Reshaping a nanobody against a Gudongella thioredoxin family protein

The target is a thioredoxin family protein from Gudongella: MEESRIFWIKDQTELDEFSARGRFILYFSSKGCNVCHSVFPKLIQLLKDHPIDIGRIDVDDSKKLAGQSLIFSIPTIIIFDEGREIHRESRFIDFLGLERLFSIMFQ

The starting binder is a nanobody: DVQLQESGGGSVQAGGSLTLSCTASGLNISRNPMGWYRQAPGKERELIATIGVGGNTDYKDSVQGRFIITRDNTGDNTKSTVTLQMNRLKPEDTAVYYCNTGNILTGTNTWGQGTRVTVSS

Structure prediction before any mutation:
């Protein structure tokens, strides 16, 4: 069964275990962020044909992880391939651009 | 081991400009997200500008339109730099300025000594 799996990441240990995947997404958000609640379902829909696991990080619960990732605003989507960050977007997500990026990644 | 070197600070009158530079060893700046922070006397260090691997930038509202973060990837890979061009400087911009990476997978908590910027009235 190929679908995106969602993991909540609270600290560096959980991040290290999750990042062993090599290809994954980190999604930074907070409980009070309405835009974050509307963006996440759109991201999931975009990955329907190209499943990739998503690590969710709450910036209020995991301030060290947010600070170490240069998280300036939320939501923030960071895309990793081959263990390396290849793209990030914050606040106003360009879903058309993300669609093109995912199309290239899964070729 | 990541080592960071900030430079370009100094004293300037209000309304003036300065350009800060950041180099790193143990890290390829062109392949990593980078950010500028500042710490004013008696205050906590704050993130003010970021540049992602793909070139996307973001700024704190207080510096938006006055500060420009750029990355120079031209030439030799070992000479990549990140700069912060600071225009229309105000006394409130007086701080020590630091650069660092947002590559959470390398796990660096190392900060350089920073570069001091003093803006006089």
């Amino acid at each position: 069964m190929e679908e995106s799996r969602i993991f909540w990441i609270k600290d560096q240990t959980e991040l290290d275990e999750f990042s062993a995947r090599g290809r994954f997404i980190l999604y930074f958000s907070s409980k009070g962020c309405n835009v974050c609640h509307s963006v996440f379902p759109k991201l999931i829909q975009l990955l329907k044909d190209h499943p990739i696991d998503i690590g969710r990080i709450d910036v209020d619960d995991s301030k060290k992880l947010a600070g170490q990732s240069l998280i300036f605003s939320i939501p923030t989507i960071i895309i990793f391939d081959e263990g390396r960050e290849i793209h990030r977007e914050s606040r106003f997500i360009d879903f058309l651009g993300l669609e093109r990026l995912f199309s290239i990644m899964f070729q | 081991d990541v080592q960071l070197q900030e430079s370009g600070g100094g004293s300037v009158q209000a309304g003036g400009s300065l350009t800060l530079s950041c180099t790193a060893s143990g890290l390829n700046i062109s392949r990593n997200p980078m950010g500028w922070y500042r710490q004013a006397p008696g205050k906590e260090r704050e993130l003010i500008a970021t540049i992602g691997v793909g070139g996307n930038t973001d700024y704190k509202d207080s510096v938006q339109g006055r500060f420009i973060i750029t990355r120079d990837n031209t030439g030799d890979n070992t000479k990549s730099t990140v700069t912060l061009q600071m225009n229309r400087l105000k006394p409130e911009d007086t701080a020590v300025y630091y650069c660092n990476t947002g590559n959470i997978l390398t796990g660096t908590n190392t900060w350089g000594q920073g570069t001091r910027v003093t803006v006089s009235s």

All structures and outcomes here come from computation, not experiment. Numbering is sequential along each chain, not by an antibody scheme.

In the binder's CDR3 loop, Ile104 rests against target Leu15, Leu65 and Gln68, and Leu105 against target Phe24 and Phe80. Binder framework residues Tyr37, Leu47 and Lys60 together cover target Leu70 and Phe72. In CDR2, Asp58 forms a salt bridge with target Arg91, while Val53 and CDR1 meet a charged target patch of Arg84, Glu85 and Arg88. Every swap is in the binder.

1. The first variant combines Arg31His, Tyr59His and Leu105Ala. Arg31 sits near the like charge of target Arg84, Tyr59 grazes target Phe72, and Leu105 meets target Phe24 and Phe80. The set is predicted to be harmless, but the starting design stays. Ala105 keeps only target Phe80, which binder Ile104 now also reaches, perhaps compensating.

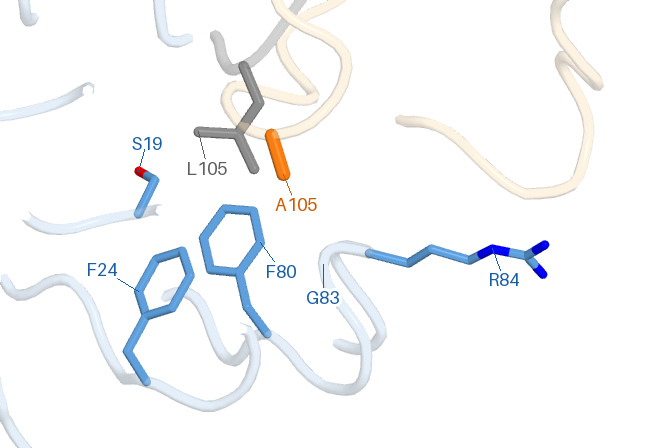
Leu105Ala near target Phe24 and Phe80, with the old side chain gray, the new one orange and target residues blue. The close-ups each come from a single predicted structure, whose polar contacts are dashed; the discussion ignores those that don't recur across predictions.

2. Next come Gly54Lys, Thr101Leu and Ile104Leu. Gly54 has no steady partner, Thr101 brushes target Gln68 and Leu70, and Ile104 lies against target Leu15 and Leu65. The variant is expected to reduce affinity. No reliable pose emerges, so contacts cannot explain why.

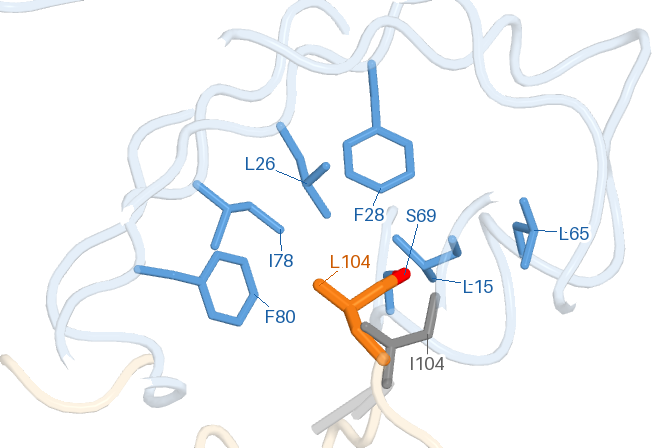
Ile104Leu among target Leu15, Leu26 and Leu65.

3. Gly52Val, Asp58Lys and Gly102Ser replace two glycines with little target contact and the aspartate paired with target Arg91. They are predicted to weaken binding greatly. The placement is uncertain, but a lysine facing arginine could turn attraction into repulsion.

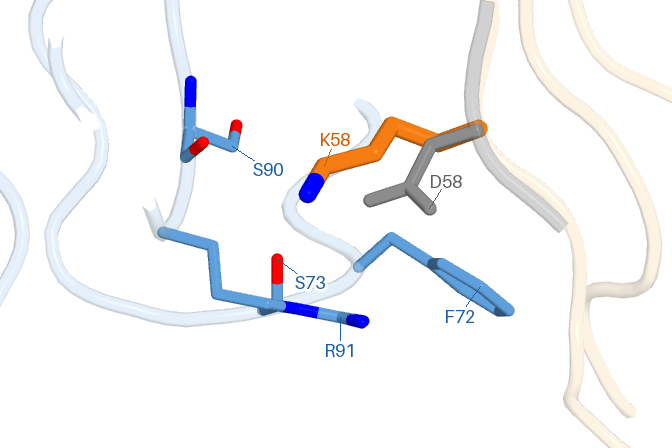
Asp58Lys, overlaid on the earlier pose, near target Phe72 and Arg91.

4. Arg31Tyr, Asn100Phe and Ile104Arg alter residues that meet target Arg84, skim target Leu70 and nestle against target Leu15, respectively. The result is a predicted loss, with no dependable pose. Putting a charge among the target's leucines may be costly.

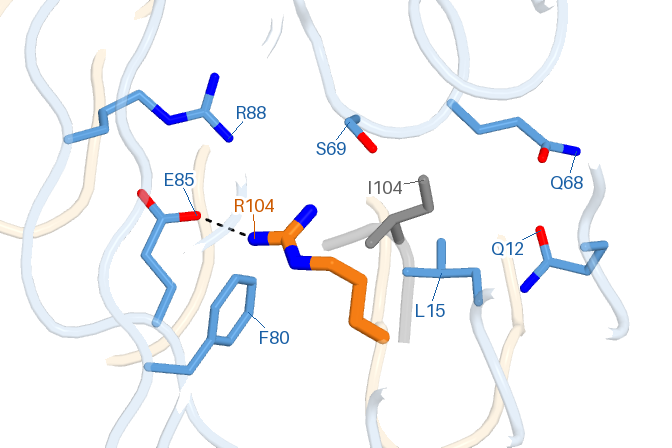
Ile104Arg near target Gln12, Leu15 and Gln68.

5. Thr50Arg, Asp58Asn and Gly102Glu change the partner of target Arg91 and two residues lightly touching target Leu70. This is expected to hurt badly. The complex is not modelled reliably, though losing the salt bridge's negative charge is a plausible contributor.

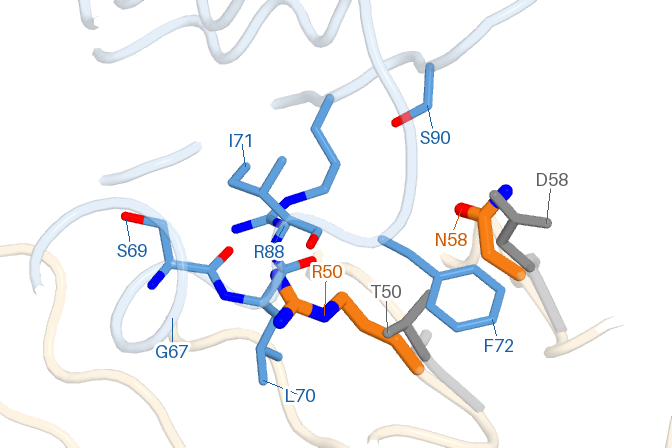
Asp58Asn and Thr50Arg, overlaid on the earlier pose, near target Leu70, Phe72 and Arg88.

6. Pro33Met, Asn56Thr and Thr101Asp arrive together. Pro33 leans on target Glu85 and Arg88, while Asn56 and Thr101 make only glancing contact. A large predicted loss follows, and without a clear pose its cause stays open.

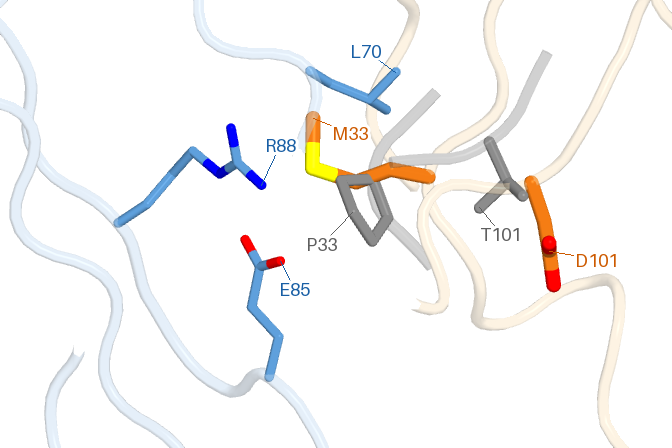
Pro33Met and Thr101Asp with target Leu70, Glu85 and Arg88.

7. Gly102Asp alone adds a side chain where CDR3 skims target Gln68, Ser69, Leu70 and Arg88. It is expected to enhance affinity and gives the best design so far. Asp102 presses against target Ser69 and Leu70 and forms a salt bridge with target Arg88, while binder Asn103 gains a backbone-to-backbone hydrogen bond with target Gln68. These additions apparently outweigh the nearby negative charge of target Glu85.

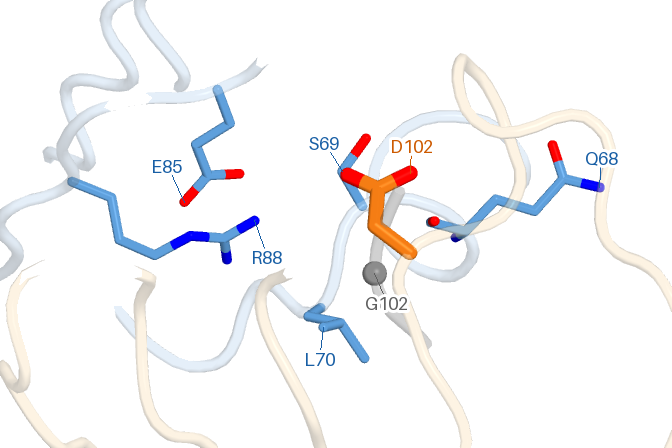
Gly102Asp with target Ser69, Leu70, Glu85 and Arg88.

8. Thr50Leu, Asp58Tyr and Ile104Tyr are added to that design. Thr50 lies against target Leu70 and Phe72, Asp58 bonds with target Ser73 and Arg91, and Ile104 contacts target Leu15. The trio is predicted to be very harmful and yields no trustworthy pose. Tyr58 cannot keep the salt bridge, and the larger side chains may crowd the interface.

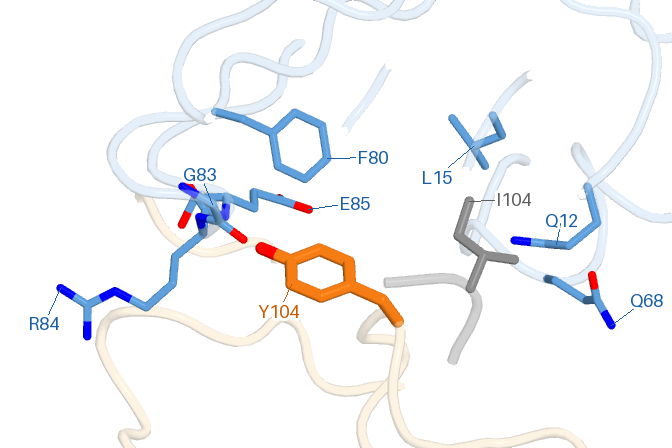
Ile104Tyr, overlaid on the earlier pose, near target Leu15, Gln68 and Phe80.

9. Thr101Trp enlarges a CDR3 residue that just reaches target Leu70. It is predicted to weaken binding. Tryptophan adds no contact, while binder Pro33 loses target Leu70 and binder Val53 loses target Ile86, suggesting that its bulk disturbs the fit of the other loops.

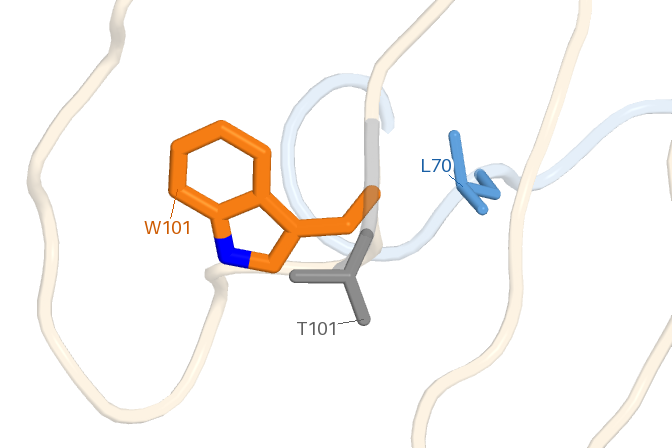
Thr101Trp beside target Leu70.

10. Val53Pro and Gly54Ala accompany Asp102Gly, a reversal of the earlier swap. Val53 rests on target Glu85 and Ile86, Gly54 grazes that isoleucine, and Asp102 pairs with target Arg88. The outcome is a large predicted gain, and all three carry forward. The salt bridge goes, as does some packing, including binder Pro33 on target Glu85. In exchange, binder Pro33, Asn56 and Ile104 settle against target Ser69, Arg88 and Leu26, respectively. Proline and alanine may stiffen CDR2 in a useful shape, though no single swap can be credited.

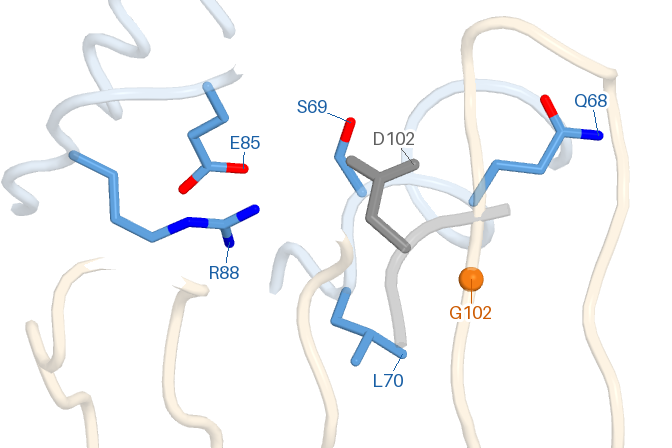
Asp102Gly near target Leu70, Glu85 and Arg88.

11. Asp58Asn, Gly102Asn and Asn103Asp shift a negative charge from CDR2 to CDR3. Asp58 pairs with target Arg91, Gly102 brushes target Leu70, and Asn103 bonds to target Gln68 through the backbone. The variant is expected to reduce affinity sharply. Its pose is unresolved, but the missing Asp58 charge is again a suspect.

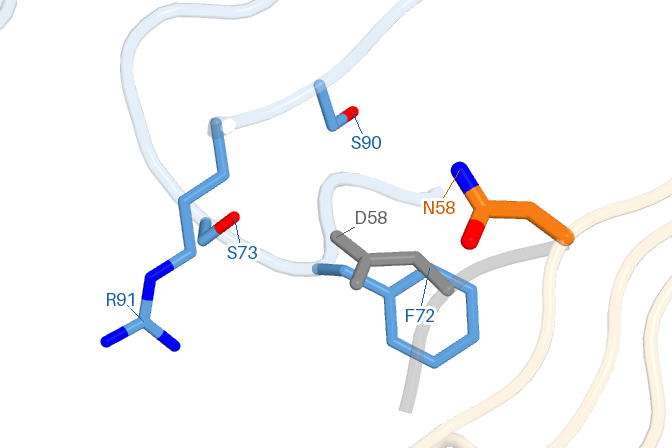
Asp58Asn with target Phe72, Ser73 and Arg91.

12. Gly52Ser adds a small side chain where CDR2 lightly meets target Glu85 and Arg88. It is predicted to be harmless but no improvement, and is not kept. Ser52 takes over packing against target Arg88 from binder Pro33, apparently an even trade.

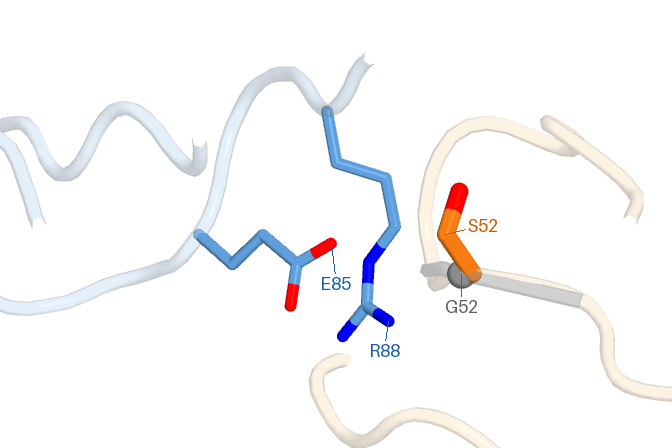
Gly52Ser beside target Glu85 and Arg88.

13. Met34Ile, Ala54Gln and Asn56Ser follow. Met34 and Ala54 graze target Leu70 and Ile86, respectively, while Asn56 lies along target Arg88 and hydrogen-bonds to its backbone. The combination is expected to hurt greatly. Gln54 gains a hydrogen bond to the backbone of target Ile86, and Ser56 keeps the one to target Arg88. However, Ser56 lacks the old packing and binder Pro33 leaves target Ser69, which may matter more than the added bond.

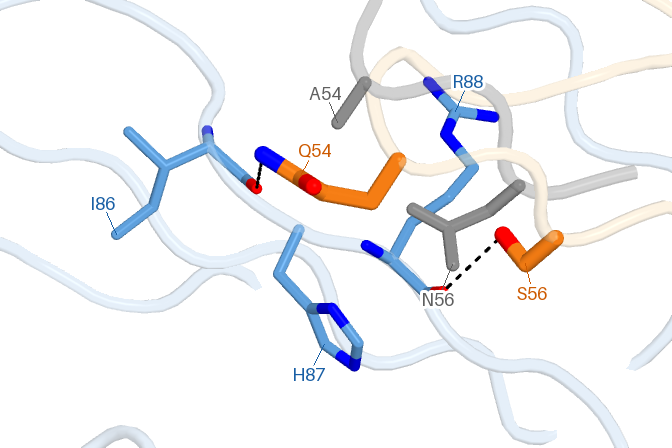
Asn56Ser and Ala54Gln along target Ile86, His87 and Arg88.

14. Gly35His, Gly52Met and Asn103Ser replace a glycine near target Leu70, another near target Arg88, and the backbone partner of target Gln68. The predicted loss is large, with no settled pose. The glycine sites may lack room for such bulky side chains.

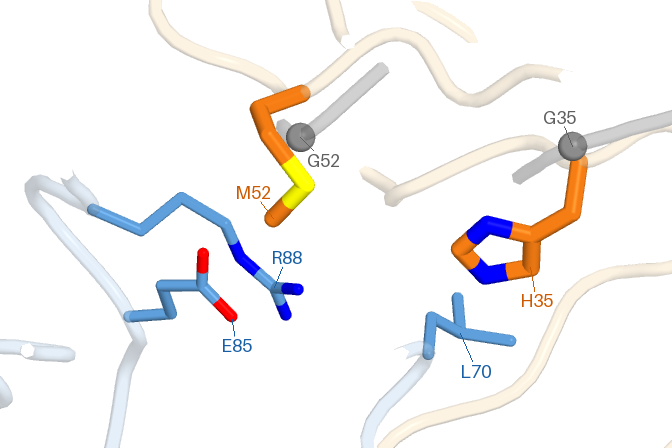
Gly52Met and Gly35His with target Leu70, Glu85 and Arg88.

15. Gly35Leu, Asn103Leu and Ile104Gln come next. Gly35 skims target Leu70, Asn103 bonds to target Gln68, and Ile104 sits among target Leu15, Leu26 and Leu65. The swaps are predicted to weaken binding severely. No reliable contacts can be read, but polar glutamine probably suits that leucine cluster poorly.

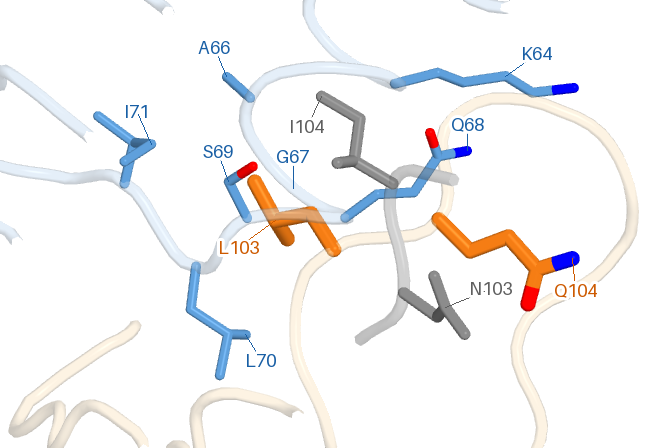
Ile104Gln and Asn103Leu, overlaid on the earlier pose, near target Gln68, Ser69 and Leu70.

16. Gly52Ser returns with Thr57Ile and Thr106Leu. Gly52 brushes target Glu85 and Arg88, Thr57 has no steady partner, and Thr106 just reaches target Gln12. The set is predicted to be helpful and is kept. Ser52 again replaces binder Pro33 against target Arg88, while Ile57 and Leu106 add no contacts. Since Gly52Ser alone is neutral, the gain probably needs at least one of the other swaps, but the contacts do not explain it.

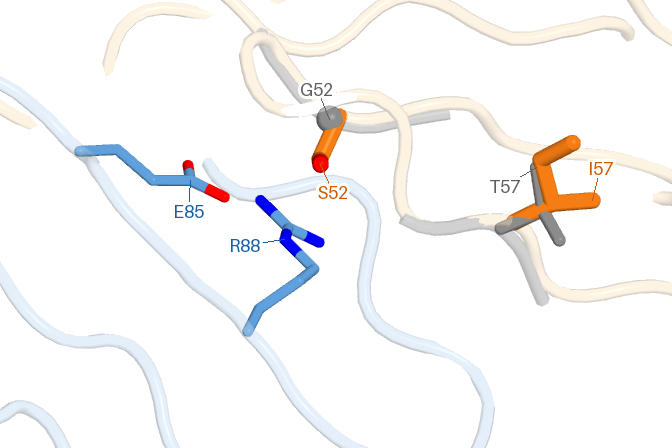
Gly52Ser and Thr57Ile with target Glu85 and Arg88.

The best design overall is variant 16, a large predicted gain over the start with a confidently modelled interface. It carries Gly52Ser, Val53Pro, Gly54Ala, Thr57Ile and Thr106Leu: DVQLQESGGGSVQAGGSLTLSCTASGLNISRNPMGWYRQAPGKERELIATISPAGNIDYKDSVQGRFIITRDNTGDNTKSTVTLQMNRLKPEDTAVYYCNTGNILLGTNTWGQGTRVTVSS

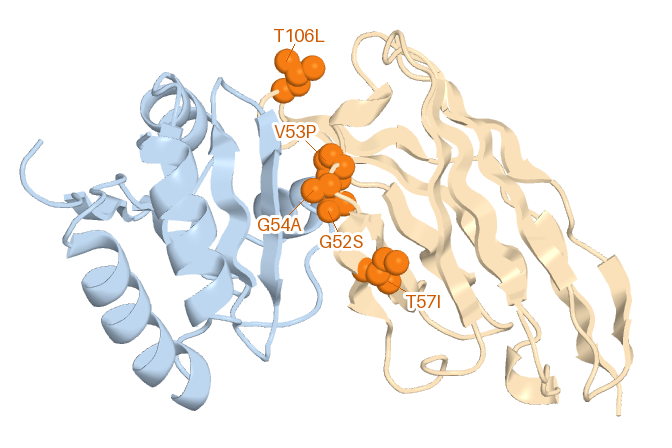
The final complex, with the target pale blue, the binder pale orange and side chains that differ from the start as orange spheres.

The predictions favor a binder that covers two hydrophobic areas. Binder Ile104 fits against target Leu15, Leu26 and Leu65, while binder Pro33, Tyr37, Leu47, Thr50 and Asn100 gather around target Leu70 and Phe72. They also favor an acidic side chain at binder position 58, facing target Ser73 and Arg91. Every variant replacing Ile104 or Asp58 is a predicted loss, although each includes other swaps. Hydrogen bonds complete the fit, from the CDR3 backbone to target Gln12 and Gln68, and from binder Asn56 to the backbone of target Arg88.

In CDR2, the favored pattern is compact: glycine or serine at 52, then Pro53 and Ala54, accompanied by Gly102 in CDR3. Ile57 and Leu106 belong to the best combination, though their roles are unclear. The predictions argue against tryptophan at binder position 101 and, less directly, against bulk at 35 or 52, a polar or charged residue at 104, and removing the charge at 58.